User: The target is MftR C-terminal domain-containing protein, from Actinomycetes; the sequence may be one domain of it. The binder is a nanobody of 118 residues, and mutations are tried on it in turn, each trial building on the best design so far. Both chains are numbered sequentially from their first residue.
Target sequence: MQAALRILDAELTAMTAGLAASGDPDSAIAGYRRFGELIDATPSLRAYQSDTMDRFVTVAAELLAERVGLSPGDPEPQIAAAALLGLWRVQFQSLRRHLATTSDPAKLHNEVTTDVRRAARLIENGLTSSWPS
Starting binder sequence: QVQLVESGGGLVRPGGSLRLSCAASGSSFELLTMGWYRQAPGKQRELVARINILNEIDYADSVKGRFTISRDNAKNAVYLQMNSLKPEDTAVYYCNAGGFFSPWFGYWGQGTQVTVSS

The predicted pose of the binder on its target:
């Protein structure tokens, strides 16, 4: 779980640092929203993003297995890689939602991190104990 | 936080070579996708080469076989070896460090000028 959160935090921190370095954060955020809409409307860009996610799971399992001395095919790195992808999807959706309501990079970072940590606690506490039956 | 400083640009004749360097400072360098982008006068910034945390590399079609990206995590550096340079390669070259899934939304260097002229 910690390695997964470090990777996601590095991604979010790089994004929010880019916004903070902008001379016009409101314009930069509007540009990010328009570019996100272009990706959603463009099948070749969506296919690229989907391929990137599939490759991510494959190699994340290899990296996680190496860190704990297991085989990439073992269930522990496999479920960890799948959890990382799930957490990334939470982060991505949280980012898009909060970009609609704030131009402050520090507030954005904090709000997205809060959502991702909430999702991570659900995974750590077990999915069956947290889901409605 | 990461700060990026490019170096190695300059004036070179067609067919020549240059090696660009990007020194990164800060933590988490090994967790970032590193890349080189370029912007020619009157054109939009375009990807040249990118290397992700998995060491998977993407090149623009226009530079394949001529340019090579590499990274050194121990030195917090990324390099672009540019061979067989053409006048069309004239641009400001920017180092970028971004996340695995959204690499273009991240840290940018100030840029280094590469001019290929006879």
């Amino acid at each position: 779980m910690q390695a997964a959160l470090r990777i996601l935090d590095a991604e979010l921190t790089a994004m929010t640092a880019g916004l903070a370095a902008s001379g016009d954060p409101d314009s930069a955020i509007a540009g990010y929203r328009r570019f996100g809409e272009l990706i959603d409307a463009t099948p070749s860009l969506r296919a690229y993003q989907s391929d990137t996610m599939d490759r991510f799971v494959t190699v994340a399992a290899e990296l996680l297995a190496e860190r704990v001395g297991l085989s990439p095919g073992d269930p522990e790195p496999q479920i960890a890689a799948a959890a990382l992808l799930g957490l990334w999807r939470v982060q991505f959706q949280s980012l898009r939602r909060h970009l609609a309501t704030t131009s402050d990079p520090a507030k954005l970072h904090n709000e997205v991190t809060t959502d991702v940590r909430r999702a991570a606690r659900l995974i750590e506490n077990g999915l069956t104990s947290s889901w409605p039956s | 936080q990461v700060q990026l400083v490019e170096s190695g640009g300059g004036l070179v004749r067609p067919g020549g070579s240059l090696r660009l360097s990007c020194a990164a400072s800060g933590s988490s360098f090994e967790l970032l996708t590193m890349g080189w982008y370029r912007q020619a006068p009157g054109k939009q910034r375009e990807l040249v080469a990118r290397i992700n945390i998995l060491n998977e590399i993407d090149y623009a079609d226009s530079v394949k076989g001529r340019f090579t990206i590499s990274r050194d995590n121990a030195k917090n550096a990324v390099y672009l070896q540019m061979n067989s340079l053409k006048p069309e390669d004239t641009a400001v070259y920017y180092c970028n460090a971004g996340g695995f899934f959204s690499p273009w939304f991240g840290y940018w260097g100030q840029g280094t000028q590469v001019t290929v002229s006879s």
Which part of the target does the binder face, and how does it hold on?

Reply: The site is a helical surface. It mixes nonpolar residues such as I7, A10, M15, F35, F56, V59 and W88 with polar or charged ones such as R6, E11, Y48 and R55. These structures and rankings are all computed, and no experiment stands behind them.

In the starting model, the binder's CDR1 places E30 in a salt bridge with target R6, with L31 and L32 against A10. In CDR2, L54 rests on F56 and V59, while E56 pairs with R55. CDR3 does the most: F100 and F101 cover T52, F56 and W88, F105 fills a pocket of M15, Y32 and F35, and Y107 lies on A14 and A17. The backbones of F100, F101 and S102 also hydrogen-bond to E11.

User: Trial 1 makes four mutations: R to I at position 50 and L to I at position 54, both in CDR2, plus G to R at position 106 and Y to F at position 107, both in CDR3. What happens?

Reply: The modelled interaction gets weaker, so the starting design remains the best design so far. Before the change, L54 packs against target F56 and V59, Y107 covers A14 and A17, and R50 and G106 make only slight contact. Afterwards the model gives no reliable pose, so the new contacts can't be read. One plausible problem is R106, which brings bulk and charge to a spot where G106 sits close to A14, M15 and G18. The four mutations come together, though, so none can be blamed alone.

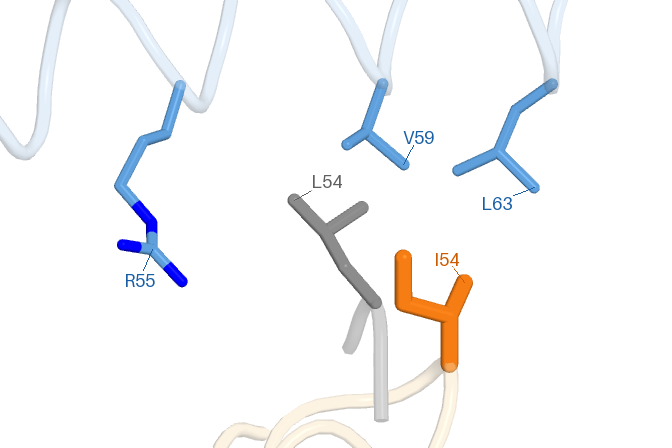
L to I at position 54, laid onto the earlier design's pose, near target residues R55, V59 and L63; the old side chain is gray, the new one orange and the target's residues blue. In every panel, a dashed line is a polar contact in that particular model; only those that persist from model to model count as bonds in the text.

User: Trial 2 changes one CDR3 residue, F to L at position 100. Does it help?

Reply: No, it scores below the best design so far, which stays as it is. F100 rests on target T52 and F56, and its backbone hydrogen-bonds to E11. L100 is still nonpolar but has no aromatic ring. Its predicted pose is too uncertain to show which contacts survive, so they don't explain the drop.

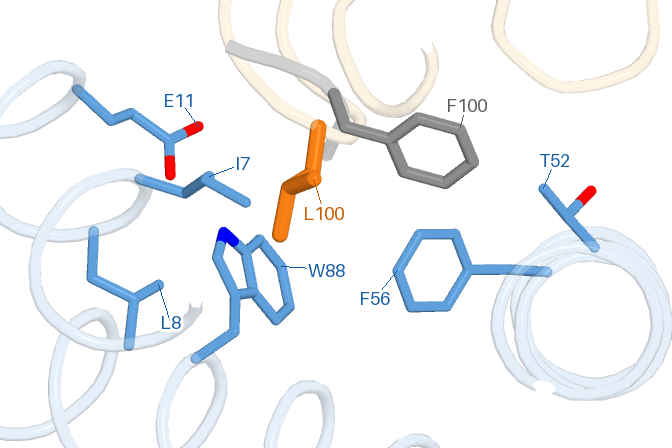
F to L at position 100, with target residues I7, L8, E11, T52, F56 and W88.

User: Trial 3 turns to CDR2, with L to F at position 54 and E to L at position 56. How does the pair fare?

Reply: The pair is expected to hurt, and the starting design is kept. L54 packs on target F56 and V59, and E56 forms a salt bridge with R55. L56 has no charge to offer R55, which may cost something. But no dependable pose emerges, and the trial can't separate that loss from the effect of the larger F54.

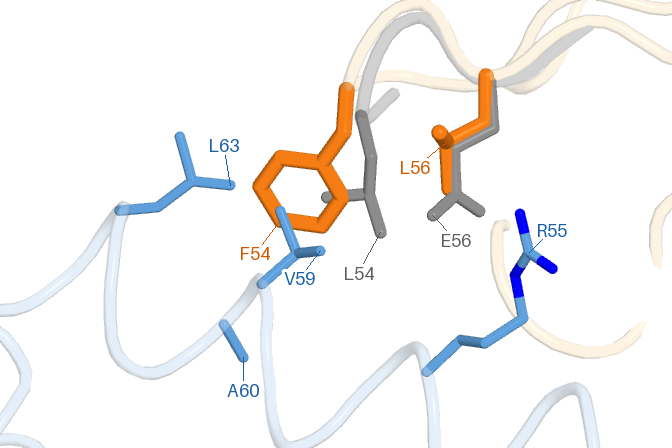
L to F at position 54 and E to L at position 56, laid onto the earlier design's pose, with target residues R55, V59, A60 and L63.

User: Trial 4 combines L to M at position 31 in CDR1 with G to L at position 99 in CDR3. What is the result?

Reply: It scores below the best design so far, so neither mutation is carried forward. L31 lies against target R6 and A10, while G99 only grazes E11 and A14. M31 keeps a nonpolar side chain, whereas L99 adds one where there was none, so crowding at 99 is a possible cause. The pose is unreliable, and the two effects remain tangled.

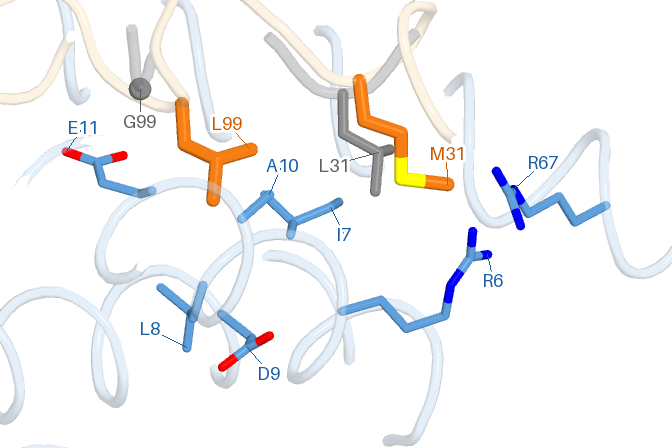
L to M at position 31 and G to L at position 99, laid onto the earlier design's pose, with target residues R6, I7, L8, D9, A10, E11 and R67.

User: Trial 5 makes a single CDR3 mutation, F to M at position 101. Is that better?

Reply: The modelled interaction gets weaker, and F101 stays. This residue touches target E11, M53, F56 and W88, with a backbone hydrogen bond to E11. M101 is nonpolar too, but it is flexible and lacks the ring. That may matter in this particular design, though without a trustworthy pose the contacts can't confirm it.

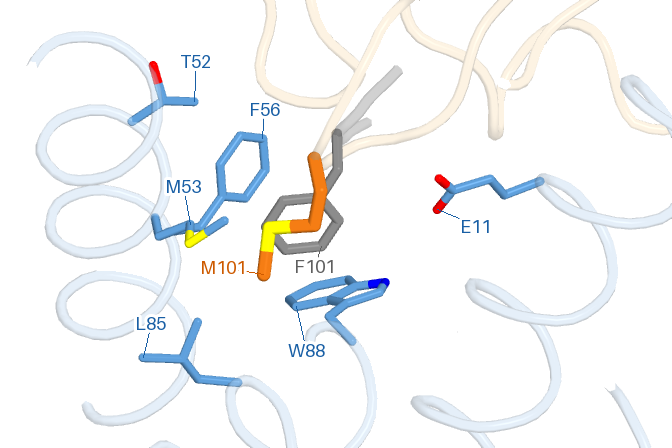
F to M at position 101, with target residues E11, T52, M53, F56, L85 and W88.

User: Trial 6 tests L to I at position 54 in CDR2 by itself. Does it change anything?

Reply: Hardly: it scores level with the best design so far, and L54 is retained. L54 packs on target F56 and V59, while I54 keeps only the V59 contact. The two side chains are equally large and equally nonpolar, which probably explains why the swap is nearly neutral.

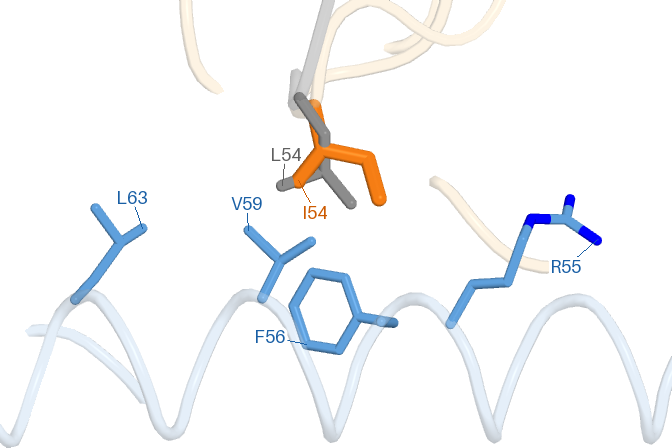
L to I at position 54, with target residues R55, F56, V59 and L63.

User: Trial 7 joins four mutations: L to F at position 54 and E to L at position 56 in CDR2, with F to L at positions 100 and 105 in CDR3. Where does this land?

Reply: It scores above the start and becomes the best design so far, so all four mutations are carried forward. F54 still packs on target F56 and V59. L56 gives up the salt bridge with R55 and finds no steady contact in return. L100 rests on I7, T52 and F56, its backbone now hydrogen-bonding to Y48 instead of E11. L105 stays on M15, Y32 and F35 but loses its backbone bond to M15.

Elsewhere, R50 gains Y48, I53 gains I7 and the backbone of F101 gains Q49, while L32 loses A10. The smaller L side chains may let CDR3 settle differently. Yet the 54 and 56 pair scored lower without the CDR3 changes, as did L100 alone, so the gain belongs to the combination.

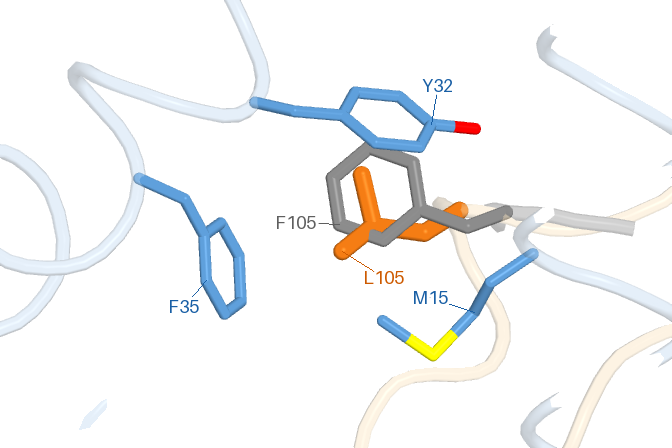
F to L at position 105, with target residues M15, Y32 and F35.

User: Trial 8 starts from that design and makes E to D at position 30 in CDR1, I to L at position 53 in CDR2, and L to F at positions 100 and 105 in CDR3. What follows?

Reply: The predicted interaction gets far weaker, and the trial 7 design stays. It has E30 paired with target R6, I53 on I7, L100 on I7, T52 and F56, and L105 on M15, Y32 and F35. D30 keeps the negative charge on a shorter side chain, so it may reach R6 less well. Positions 100 and 105 also return to F, and with no dependable pose the damage can't be divided among the four.

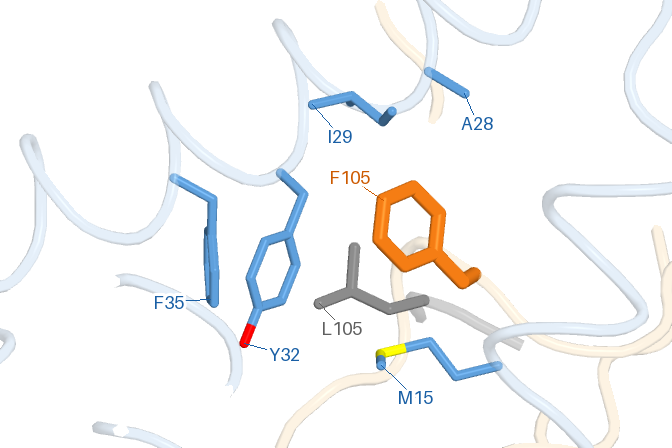
L to F at position 105, with target residues M15, A28, I29, Y32 and F35.

User: Trial 9 pairs D to K at position 58 in CDR2 with F to M at position 101 in CDR3. How does it compare?

Reply: It scores far above the best design so far and replaces it, with K58 and M101 both carried forward. D58 only brushes target Y48, and K58 has no steady contact. M101 keeps the backbone hydrogen bonds to E11 and Q49 and packs on T52, M53, W88 and F92, giving up F56 and L85. N52 gains hydrogen bonds to Y48 and T52.

A flexible, nonpolar M may suit this rearranged loop. The same mutation scored lower alone in the starting design, so either the new background or K58 could make the difference.

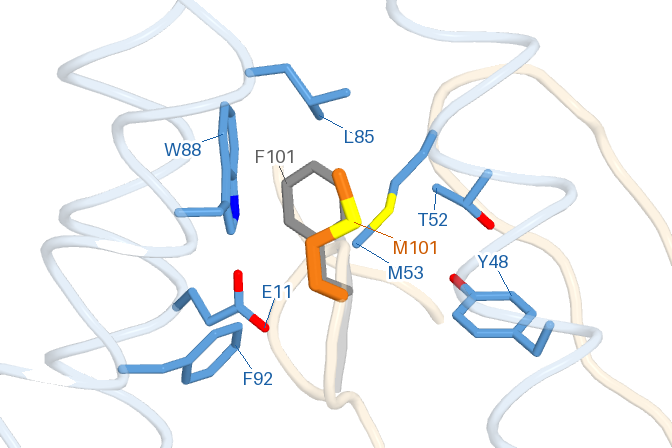
F to M at position 101, with target residues E11, Y48, T52, M53, L85, W88 and F92.

User: Trial 10 changes P to V at position 103 in CDR3. Is the site tolerant here?

Reply: Apparently not: this single mutation is expected to hurt badly, and P103 stays. P103 packs on target Y48. V103 is also nonpolar, so greasiness alone doesn't account for the fall. P stiffens a backbone in a way V does not, and the loop may need that, though the variant's pose is too unsure to show it.

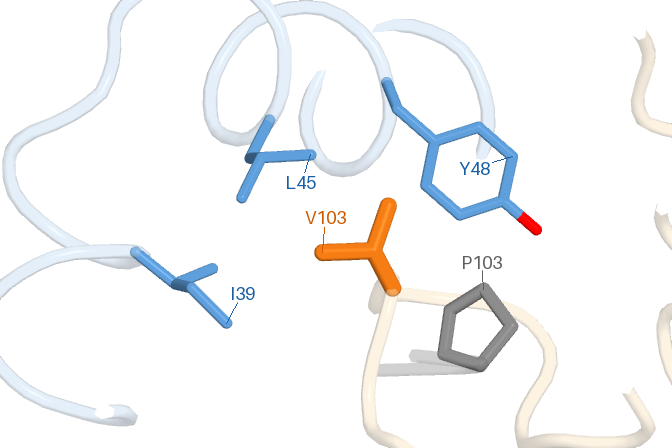
P to V at position 103, laid onto the earlier design's pose, with target residues I39, L45 and Y48.

User: Trial 11 makes S to I at position 28 and L to A at position 31 in CDR1, I to P at position 53 in CDR2, and L to F at position 105 in CDR3. What now?

Reply: The set scores far below the best design so far and is dropped. S28 has no steady contact to lose, but L31 packs on target R6 and A10, I53 on I7, and L105 on M15 and F35. A31 offers much less nonpolar surface, a likely weakness. The pose is not reliable, and the four changes can't be told apart.

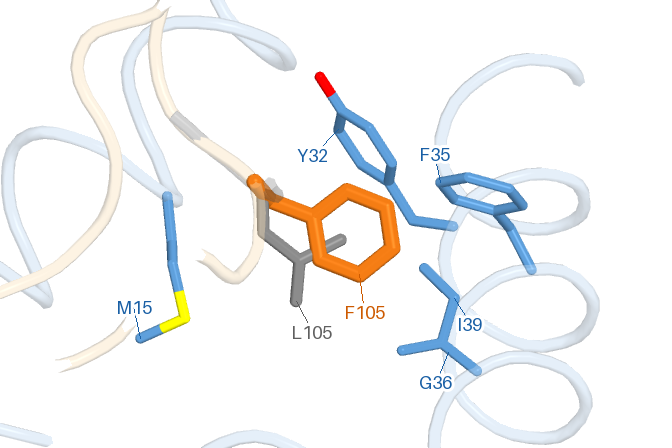
L to F at position 105, laid onto the earlier design's pose, with target residues M15, Y32, F35, G36 and I39.

User: Trial 12 removes a large side chain, W to G at position 104 in CDR3. What does that do?

Reply: The modelled interaction gets stronger, and G104 joins the best design so far. W104 packs on target I39, L45 and Y48, and G104 makes no steady contact, so the direct contacts don't explain the gain. The backbone of L100 does pick up a hydrogen bond to E11. Perhaps the small, flexible G lets the loop sit better.

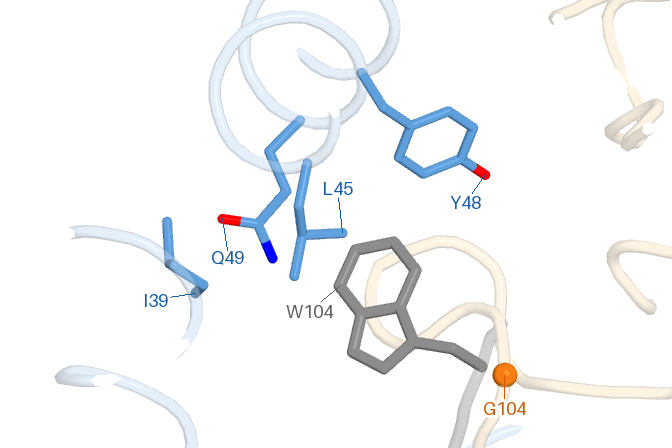
W to G at position 104, with target residues I39, L45, Y48 and Q49.

User: Trial 13 makes I to A at position 53 in CDR2, and L to Q at position 100, L to I at position 105 and Y to N at position 107 in CDR3. Does that work?

Reply: It scores far below the best design so far, which is unchanged. I53 sits on target I7, L100 on I7 and T52, L105 on M15, Y32 and F35, and Y107 on A14 and A17. Q100 puts a polar side chain among nonpolar neighbours, which probably suits them poorly. No firm pose appears, and the mutations share the blame.

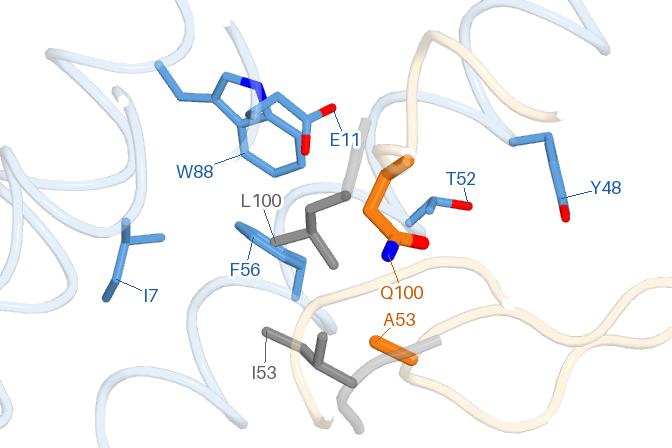
L to Q at position 100 and I to A at position 53, with target residues I7, E11, Y48, T52, F56 and W88.

User: Trial 14 combines S to D at position 28 in CDR1 with P to F at position 103, G to K at position 106 and Y to Q at position 107 in CDR3. And here?

Reply: The group is expected to hurt severely, so nothing changes in the best design so far. P103 packs on target L45 and Y48, and Y107 on A14 and A17. S28 and G106 make only light contact. K106, like R106 before it, adds a long charged side chain at a tight spot, a reasonable suspect. The uncertain pose and the company it keeps leave that unproven.

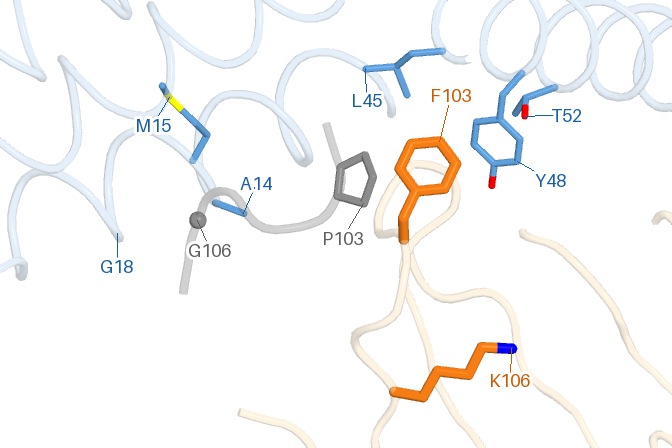
P to F at position 103 and G to K at position 106, with target residues A14, M15, G18, L45, Y48 and T52.

User: Trial 15 makes E to T at position 30 and L to Y at position 32 in CDR1, F to M at position 54 in CDR2, and G to L at position 99 in CDR3. What is the outcome?

Reply: The predicted interaction gets far weaker, and the trial 12 design stands. There, E30 pairs with target R6, L32 packs on A10, F54 covers T52, R55, F56 and V59, and G99 lightly touches E11. T30 has no charge to answer R6, a plausible loss. Again the pose is unreliable and the four effects can't be separated.

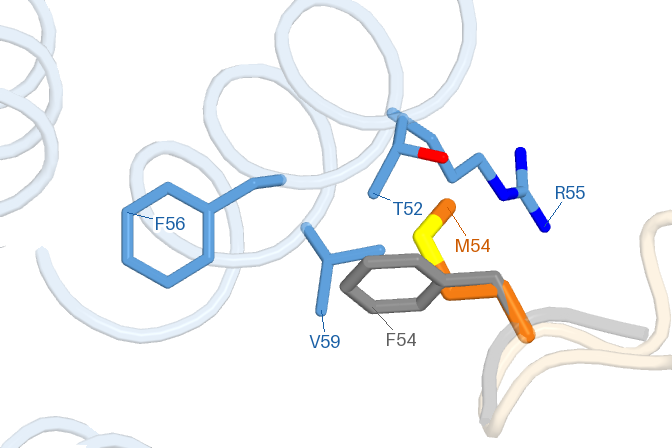
F to M at position 54, laid onto the earlier design's pose, with target residues T52, R55, F56 and V59.

User: So which design comes out on top, and what does this target want from a binder?

Reply: The best overall is the trial 12 design, which scores far above the start and has a confident predicted interface. It carries F54, L56, K58, L100, M101, G104 and L105.
Final binder sequence: QVQLVESGGGLVRPGGSLRLSCAASGSSFELLTMGWYRQAPGKQRELVARINIFNLIKYADSVKGRFTISRDNAKNAVYLQMNSLKPEDTAVYYCNAGGLMSPGLGYWGQGTQVTVSS

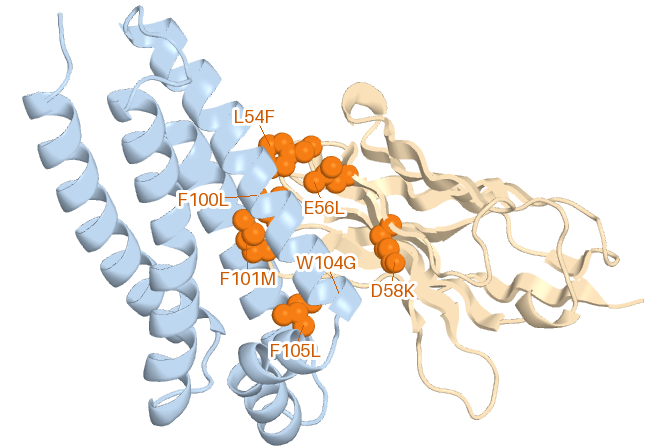
The whole final complex, target pale blue and binder pale orange, with the side chains that differ from the start as orange spheres.

As for lessons, the predictions favor a negative charge at 30 facing target R6, with E the safest choice, and nonpolar L at 31 and 32 near A10. In CDR2 they favor I53 on I7 and a nonpolar side chain at 54 over F56 and V59. L56 ends up against D51 and R55, so the original salt bridge is not essential.

CDR3 carries most of the interface. Nonpolar L100, M101 and L105 suit the later designs, helped by backbone hydrogen bonds from 100, 101 and 102 to E11. M101 depends on context, since it scores lower in the starting design. Y107 is worth keeping on A14 and A17.

The clearest single-mutation lessons are to keep P103 and to prefer G over W at 104. It also looks wise to avoid bulk at G99, long charged side chains at G106, and a polar residue at 100, but those warnings come only from grouped mutations and remain tentative.